# Replacements in an antibody Fv against ribonuclease VapC

## The starting design

The starting design was an antibody Fv modelled against ribonuclease VapC from Cyanobacteriota. Every structure and binding outcome here was computed, and none came from an assay.

Target sequence: MVNIYFLDSSALIKRYVVEIGSPWIKTLTDSQTGNSLLVVRITWVEVLSAFARRQREGGITAAEVAALIAKFRSEFNSRYRVIEVDLALVERAGELIVQYPLRAYDAVQLAAALRVQSVLTSIPETQLIFVSADNRLLDIAQSAGLRIDNPNNYP

Starting design: VH: QVQLVQSGAEVKKPGASVKVSCKASGYDFDDHPFNWMRQAPGQGLEWMGWILRLIDRTTYADKFQGRVTFTLDTSISTAYMELSRLRSDDTAVYYCARNGLSDDVLTSFELIWGQGTLVTVSS VL: DVVMTQSPLSLPVTLGQPASISCRSSQSLLSSQGYNSLHWYLQKPGQSPQLLIYLASLRASGVPDRFSGSGSGTDFTLKISRVEAEDVGVYYCMQILYAPYTFGQGTKLEIK

Predicted starting complex, target first:
């Protein structure tokens, strides 16, 4: 059984900013593991938003934000396989919003993960794990048929 | 409509290699697995393996491990199968096949097949 | 490896009459998600295989409703309610739950 990890922004941020679960996420995303790591294109915007917020709140300096953005940019298209946001994905995200109480970006995250699961269903000995620090999103993801995990469970 | 067009028939000598191409039309080329199958004359179908760029994985059936290589060229939407150290019992029609354009979990099992490529290995 | 055994291997049928093909797997094809990963293909003379039935019972796009599939676990059946001339060819069952993916031996359907 091979685990494929889809990381939403709340999980991925922990690789770059020290929070509960950061050691676990750093291990999961280490290039030596050979893990398959998937994100959706909008995760770029969400993670940058989180860096900017931490700067506004005084948690990191402008120089530190610049360094984090540079590191994230270098890794985004090399360390992670990025799911693009096309018309079909947006339509699916809209359907999920009608079905579940989701914020717009959470619906896109979920739609991307469900797309990957549909592809992997015909691939033997693989399973997708949706990783998020948002328990409400995880409950919805599980109801939609995804296996889930939360980095906050690994302090 | 998804369509897979394979390269033309090949005649090879024992010990040589062959590289069969499979060009896909349409949509996101590298989000779906490409399967390779073969069928010797008068025989049944045999699965050789798959490649999926989405998760950077390639699986070869044990029988072909060490002799077969699958590659993708996403710039021209083409999958390749290369089989080395050919023997006369490698004479077969080689097929590529992949999933259709549906995001539905149930339809992920609907394979679209190329027209086949006859490879003849004879001295 | 999962062994797929088809019966019969040769099936002569009179036009307009029903036909039935059995496929048995050496282990269950019922996935942990509750569907059977058993699929039926028809290979007409000189052509590549075409999908008829997927997940044991679902007809592929464009397949006439005279084709139906049933079964679960290890025992599966393909039925043709009224055989037509264009149904001639070799029928294969295929499993894609376990690597390596495996096919049955084929059932050659012919018109008598």
């Amino acid at each position: 059984m091979v685990n494929i990890y889809f990381l939403d922004s709340s999980a991925l941020i922990k690789r770059y900013v020290v929070e509960i679960g950061s050691p676990w996420i750093k291990t999961l995303t280490d290039s030596q593991t050979g893990n398959s790591l998937l994100v959706v294109r909008i995760t770029w915007v969400e993670v940058l938003s989180a860096f900017a917020r931490r700067q506004r709140e005084g948690g990191i300096t402008a120089a530190e934000v610049a360094a984090l953005i540079a590191k994230f940019r270098s890794e985004f298209n090399s360390r992670y396989r990025v799911i693009e946001v096309d018309l079909a994905l947006v339509e699916r995200a809209g359907e999920l919003i009608v079905q579940y109480p989701l914020r717009a970006y959470d619906a896109v995250q979920l739609a991307a993960a469900l797309r990957v699961q549909s592809v992997l269903t015909s691939i033997p000995e693989t399973q997708l794990i949706f990783v998020s620090a948002d328990n409400r999103l995880l409950d919805i993801a599980q109801s939609a048929g995804l296996r889930i995990d939360n980095p906050n469970n690994y302090p | 409509q998804v369509q897979l067009v394979q390269s033309g028939a090949e005649v090879k000598k024992p010990g040589a290699s062959v590289k069969v191409s499979c060009k896909a039309s349409g949509y996101d080329f590298d989000d779906h697995p490409f399967n390779w199958m073969r069928q010797a004359p008068g025989q049944g179908l045999e699965w050789m393996g798959w490649i999926l760029r989405l998760i950077d994985r390639t699986t070869y059936a044990d029988k072909f491990q060490g002799r077969v290589t699958f590659t993708l060229d996403t710039s021209i939407s083409t999958a390749y199968m290369e089989l080395s150290r050919l023997r006369s019992d490698d004479t077969a029609v080689y097929y590529c096949a992949r999933n259709g354009l549906s995001d539905d979990v149930l339809t992920s099992f609907e394979l679209i097949w190329g027209q086949g490529t006859l490879v003849t290995v004879s001295s | 490896d999962v062994v797929m055994t088809q019966s019969p291997l040769s099936l002569p049928v009179t036009l307009g009459q029903p036909a039935s093909i059995s496929c048995r797997s050496s282990q269950s094809l019922l996935s942990s998600q509750g569907y059977n990963s058993l699929h039926w293909y028809l290979q007409k003379p000189g052509q590549s295989p075409q999908l008829l039935i997927y997940l044991a019972s679902l007809r592929a796009s464009g397949v006439p409703d005279r084709f139906s599939g049933s079964g679960s676990g290890t025992d599966f059946t393909l039925k043709i309610s009224r055989v037509e001339a264009e149904d001639v060819g070799v029928y294969y069952c295929m499993q894609i739950l376990y690597a390596p993916y495996t096919f049955g031996q084929g059932t050659k359907l012919e018109i008598k």

Numbering runs sequentially along each chain rather than following an antibody scheme. Binder residues are labelled heavy or light, and all others belong to the target.

The Fv sat over the target helix spanning Arg115 to Ser122 and the loop after it. In CDR-H2, heavy Leu54 and heavy Ile55 covered a hydrophobic patch formed by Ile4, Leu38, Val116, Val119 and Leu120, while heavy Asp56 paired with Arg81. CDR-H3 lay along the helix, with a salt bridge from heavy Asp103 to Arg115. The light chain met Thr121, Ser122 and Pro124.

## Step 1: heavy N99Q

As I read the prediction, heavy N99Q was a gain for binding. In CDR-H3, heavy Asn99 had only grazed Ser122, whereas glutamine hydrogen-bonded to both its backbone and its side chain. One extra methylene apparently brought the amide within reach. This design became the running best.

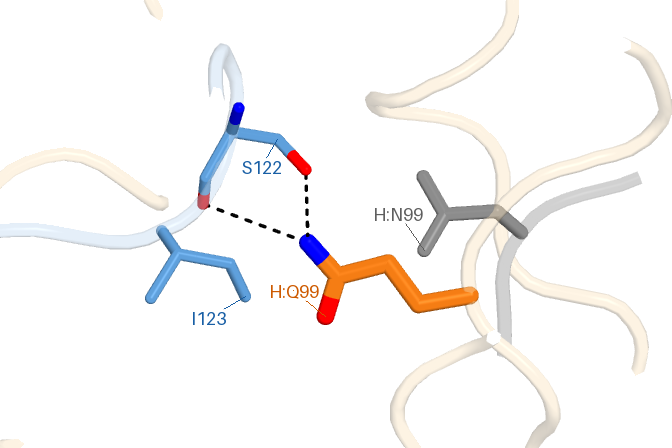
Heavy N99Q beside target Ser122 and Ile123, with the old side chain gray, the new one orange and target residues blue. The close-ups each come from a single predicted structure, whose polar contacts are dashed; the text follows the consensus of the predictions, so the two can differ.

## Step 2: heavy R53T

Heavy R53T left the Fv a much weaker predicted binder and was dropped. In CDR-H2, heavy Arg53 had lain against Arg81 and made a backbone hydrogen bond to it, despite their like charges. With threonine, the Fv could not be placed reliably. Perhaps the long side chain's packing mattered more than the repulsion.

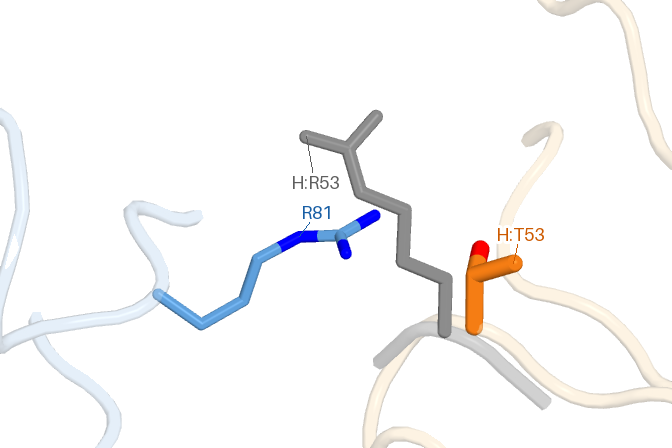
Heavy R53T beside target Arg81.

## Step 3: heavy H32W and light Y101F

Relative to the running best, heavy H32W with light Y101F was predicted to be very detrimental to binding. Heavy His32 had brushed Val119, and light Tyr101 had rested on Pro124. No dependable complex emerged, so the bulkier indole, the missing hydroxyl or both could have been responsible. Neither replacement was kept.

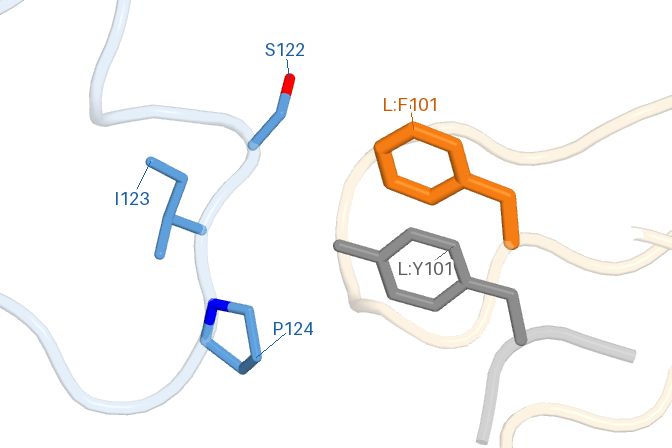
Light Y101F beside target Ser122, Ile123 and Pro124.

## Step 4: heavy R57H

I read heavy R57H as a large loss for predicted binding. Heavy Arg57 had packed against Val2, which the shorter histidine scarcely reached, and heavy Leu52 also lost its contact with Ile123. Arginine's length may have helped seat CDR-H2, and it was retained.

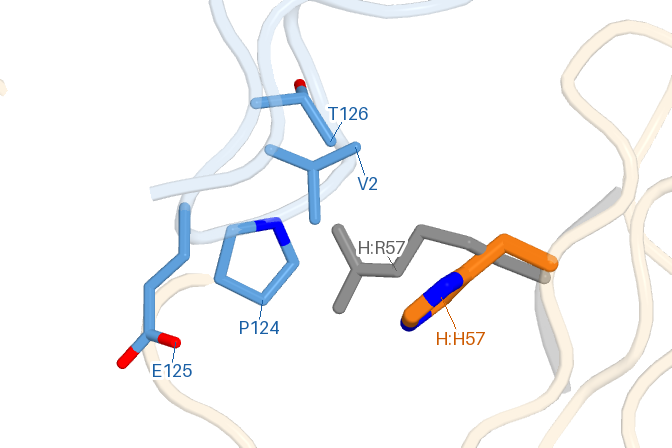
Heavy R57H with target Val2, Pro124, Glu125 and Thr126.

## Step 5: heavy L54P and heavy D103S

Heavy L54P with heavy D103S made the Fv a far weaker binder in the model, and both were discarded. Heavy Leu54 had contacted Leu38, Val116 and Val119, while heavy Asp103 had supplied the Arg115 salt bridge and a backbone hydrogen bond to Ser118. The variant's placement was uncertain. Proline offers less hydrophobic surface and restricts the backbone, and serine lacks the charge, so either could have hurt.

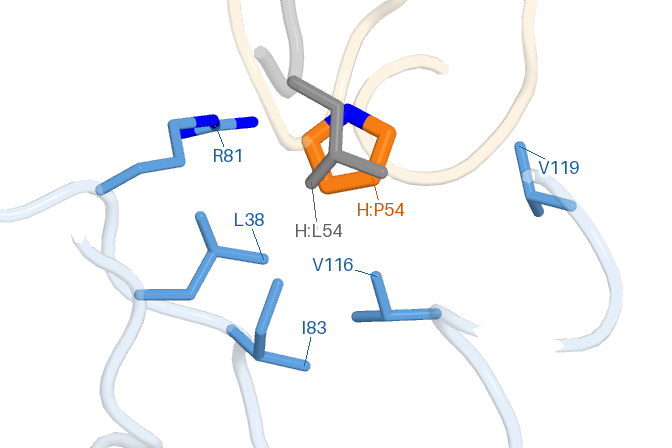
Heavy L54P with target Leu38, Arg81, Ile83, Val116 and Val119.

## Step 6: heavy Q99L and light Y35W

Heavy Q99L with light Y35W was expected to harm binding severely. Leucine could not reproduce the hydrogen bonds from heavy Gln99 to Ser122 and only skimmed Ser122 and Ile123. Light Tyr35 had leaned on Thr121, but tryptophan found no lasting contact. Both sites lost interactions, so neither could be blamed alone, and the running best stood.

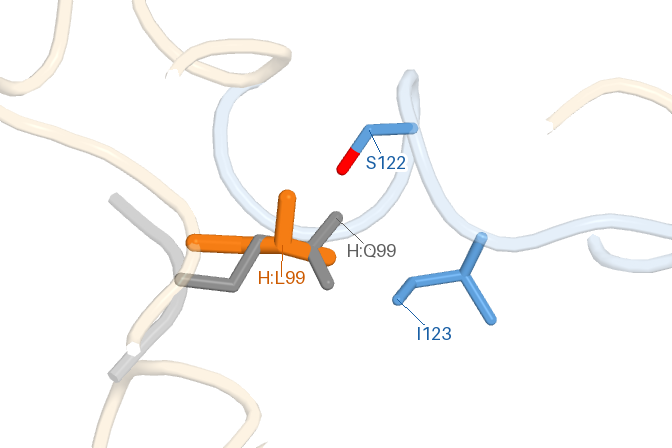
Heavy Q99L beside target Ser122 and Ile123.

## Step 7: heavy R57H and heavy Q99H

To my eye, heavy R57H with heavy Q99H was a major computed loss. The pair removed the side chains that had engaged Val2 and Ser122, and no trustworthy binding arrangement was found. Since heavy R57H had been very damaging alone, this step said little about histidine at heavy position 99. Both were set aside.

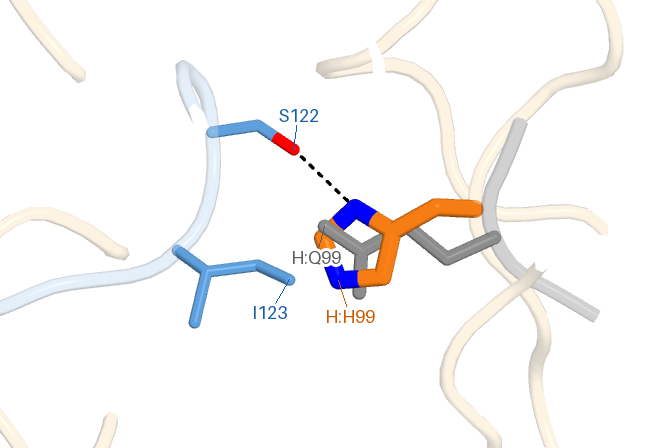
Heavy Q99H beside target Ser122 and Ile123.

## Step 8: heavy D103E and light L97I

Heavy D103E with light L97I left an about equally good predicted binder and was not adopted. Glutamate preserved the Arg115 salt bridge and the backbone hydrogen bond to Ser118, though it approached the like-charged Asp86. At light position 97, leucine and isoleucine alike hardly met Pro124. Either acid seemed able to partner Arg115.

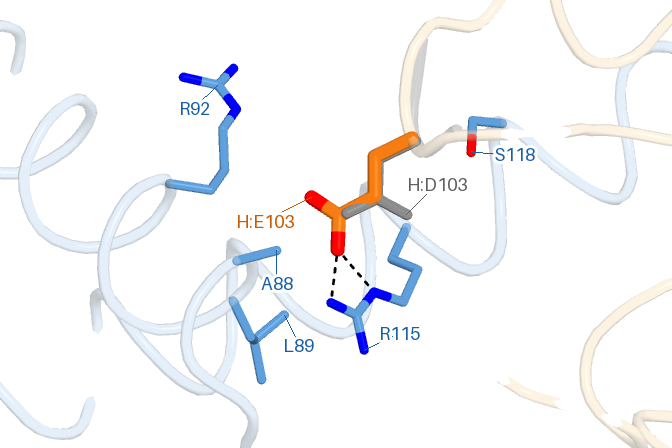
Heavy D103E with target Ala88, Leu89, Arg92, Arg115 and Ser118.

## Step 9: heavy S108N and light A99Y

Compared with the running best, heavy S108N with light A99Y was predicted to be highly beneficial. Heavy Asn108 kept serine's hydrogen bonds to the Ser118 backbone and to Ser122, and added packing and another hydrogen bond at Ser118. In CDR-L3, light Ala99 had scarcely reached Pro124, whereas tyrosine hydrogen-bonded to its backbone and lay against both Pro124 and Glu125.

The larger side chains plausibly filled unused space while satisfying polar groups, outweighing a lost contact between heavy Leu52 and Ile123. Neither was tried alone, so the credit belonged to the pair. Both joined heavy Gln99 in the running best.

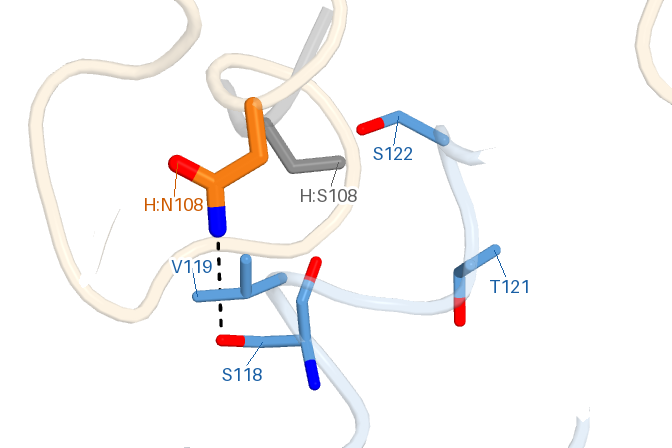
Heavy S108N with target Ser118, Val119, Thr121 and Ser122.

## Step 10: heavy D31F and light Q33Y

In my reading, heavy D31F with light Q33Y was a non-event for predicted binding. Both original residues had made only glancing contact. Heavy Phe31 now covered Ile83, Arg115, Val116 and Val119, and light Tyr33 rested on Thr121. The contacts did not explain why this added packing brought no clear gain. Neither was carried forward.

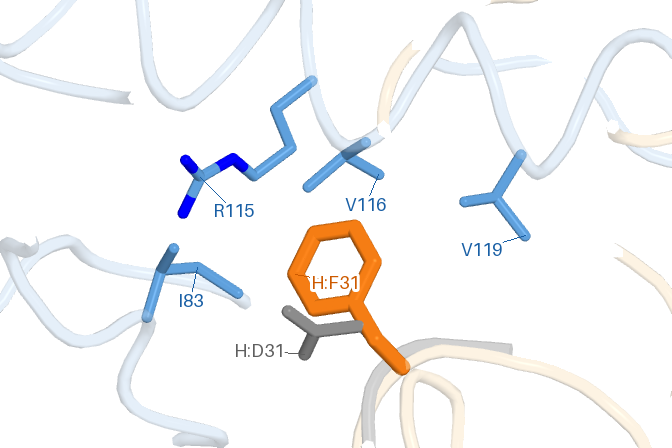
Heavy D31F with target Ile83, Arg115, Val116 and Val119.

## Step 11: heavy I55M and light I96V

Heavy I55M with light I96V produced a much weaker binder as modelled, and the pair was rejected. Methionine kept isoleucine's contacts with Ile4, Leu120 and Ser36 and also reached Thr126, while light Val96 gave up a faint touch on Ser122. Elsewhere, heavy Leu54 lost Val116, and heavy Gln99 lost its hydrogen bond to the Ser122 backbone. These conservative replacements may therefore have done harm by shifting other residues.

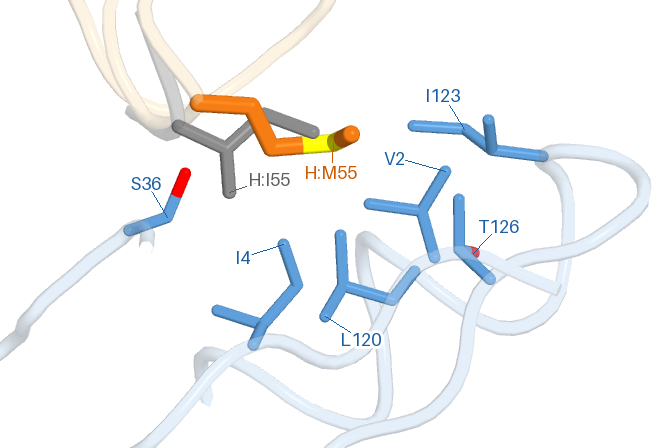
Heavy I55M with target Val2, Ile4, Ser36, Leu120, Ile123 and Thr126.

## Step 12: heavy P33K

Heavy P33K was computed to be strongly detrimental, so proline stayed. In CDR-H1, heavy Pro33 had sat against Ile123, and with lysine the Fv had no convincing position on the target. A long, charged side chain probably suited this nonpolar contact poorly, and the loop may also have needed proline's rigidity.

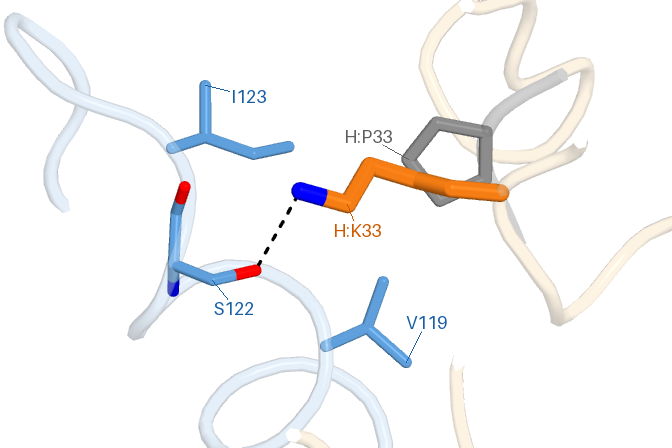
Heavy P33K with target Val119, Ser122 and Ile123.

## Step 13: heavy E110R

As I see it, heavy E110R made little difference to modelled binding. Neither glutamate nor arginine held a steady target contact at this CDR-H3 position, which probably explains why a charge reversal was tolerated. The running best was unchanged.

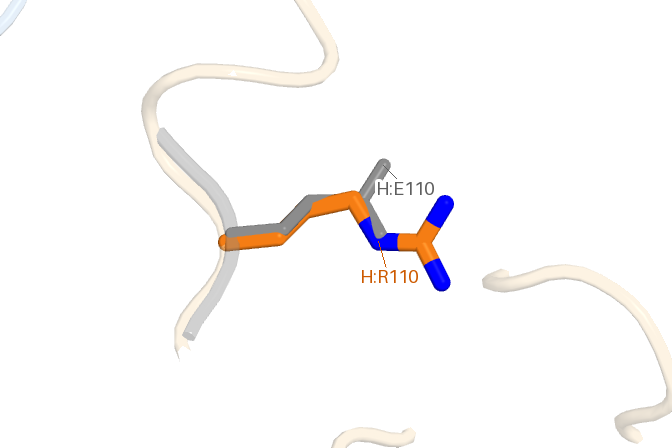
Heavy E110R, with no target residue close enough to be drawn.

## Step 14: heavy D31F and heavy V105P

Heavy D31F with heavy V105P left predicted binding about as good as before, and neither was kept. Heavy Phe31 met Ile83, Arg115 and Val119, while proline retained valine's contact with Ser118 but not Thr121. Heavy Asn108 lost a hydrogen bond to Ser118, and light Tyr35 traded packing against Thr121 for a hydrogen bond to its backbone. The gains and losses may have cancelled, or each may have been small.

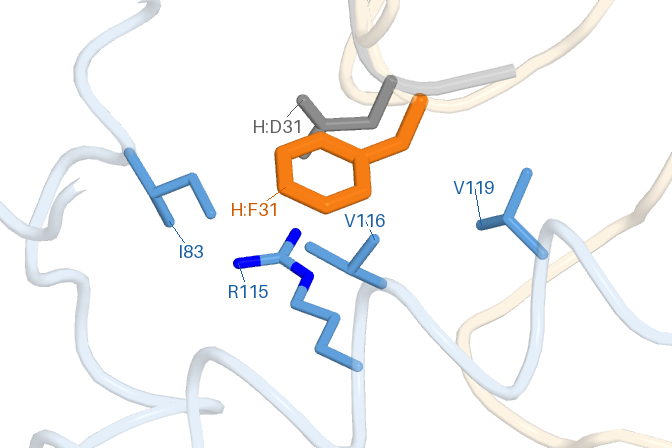
Heavy D31F beside target Ile83, Arg115, Val116 and Val119.

## Step 15: heavy L54Y

Relative to the running best, heavy L54Y was predicted to be detrimental, and leucine remained. Tyrosine kept Val116 and reached Ile83 but gave up Leu38 and Val119, although heavy Ile55 picked up Leu38. The flat ring apparently fitted this patch less well than a branched aliphatic side chain.

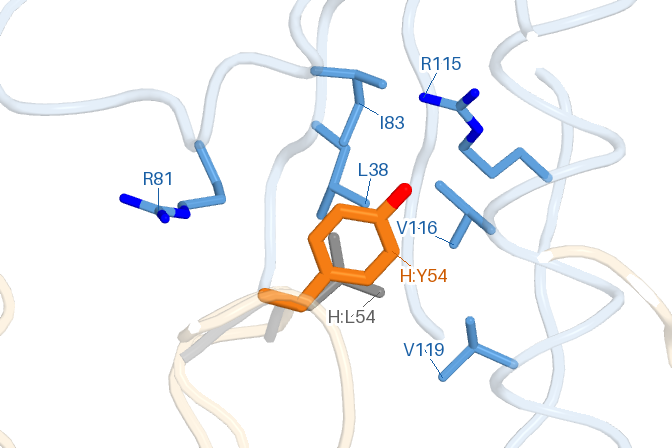
Heavy L54Y with target Leu38, Arg81, Ile83, Arg115, Val116 and Val119.

## What this target wanted from a binder

The best design overall carried heavy N99Q, heavy S108N and light A99Y, and was predicted to bind far better than the start.

Final design: VH: QVQLVQSGAEVKKPGASVKVSCKASGYDFDDHPFNWMRQAPGQGLEWMGWILRLIDRTTYADKFQGRVTFTLDTSISTAYMELSRLRSDDTAVYYCARQGLSDDVLTNFELIWGQGTLVTVSS VL: DVVMTQSPLSLPVTLGQPASISCRSSQSLLSSQGYNSLHWYLQKPGQSPQLLIYLASLRASGVPDRFSGSGSGTDFTLKISRVEAEDVGVYYCMQILYYPYTFGQGTKLEIK

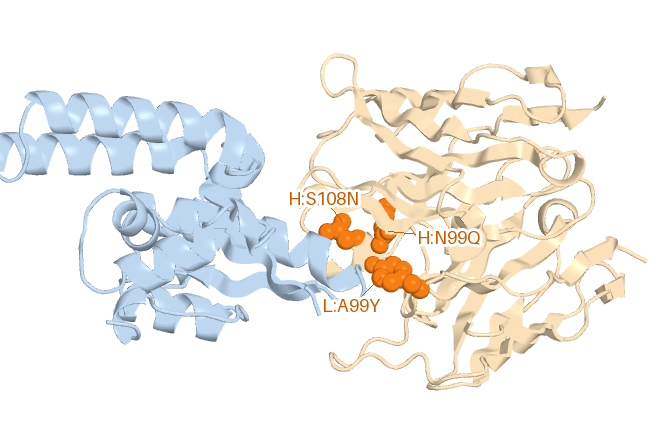
The whole final complex, with the target pale blue, the binder pale orange and side chains that differ from the start as orange spheres.

The predictions favored side chains able to hydrogen-bond to the target's helix and the following loop: glutamine at heavy 99 for Ser122 and, as a pair, asparagine at heavy 108 for Ser118 and tyrosine at light 99 for Pro124. They also favored keeping heavy Pro33 against Ile123, heavy Leu54 on the hydrophobic patch, and long arginines at heavy 53 and 57. Heavy Ile55, light Tyr35, light Tyr101 and an acid at heavy 103 looked worth preserving, although they were changed only alongside other residues.

Extra aromatic packing at heavy 31 and light 33 offered no clear predicted benefit. The changes to avoid were shortening the CDR-H2 arginines, putting lysine at heavy 33 or tyrosine at heavy 54, and probably disturbing the hydrogen bonds to Ser122.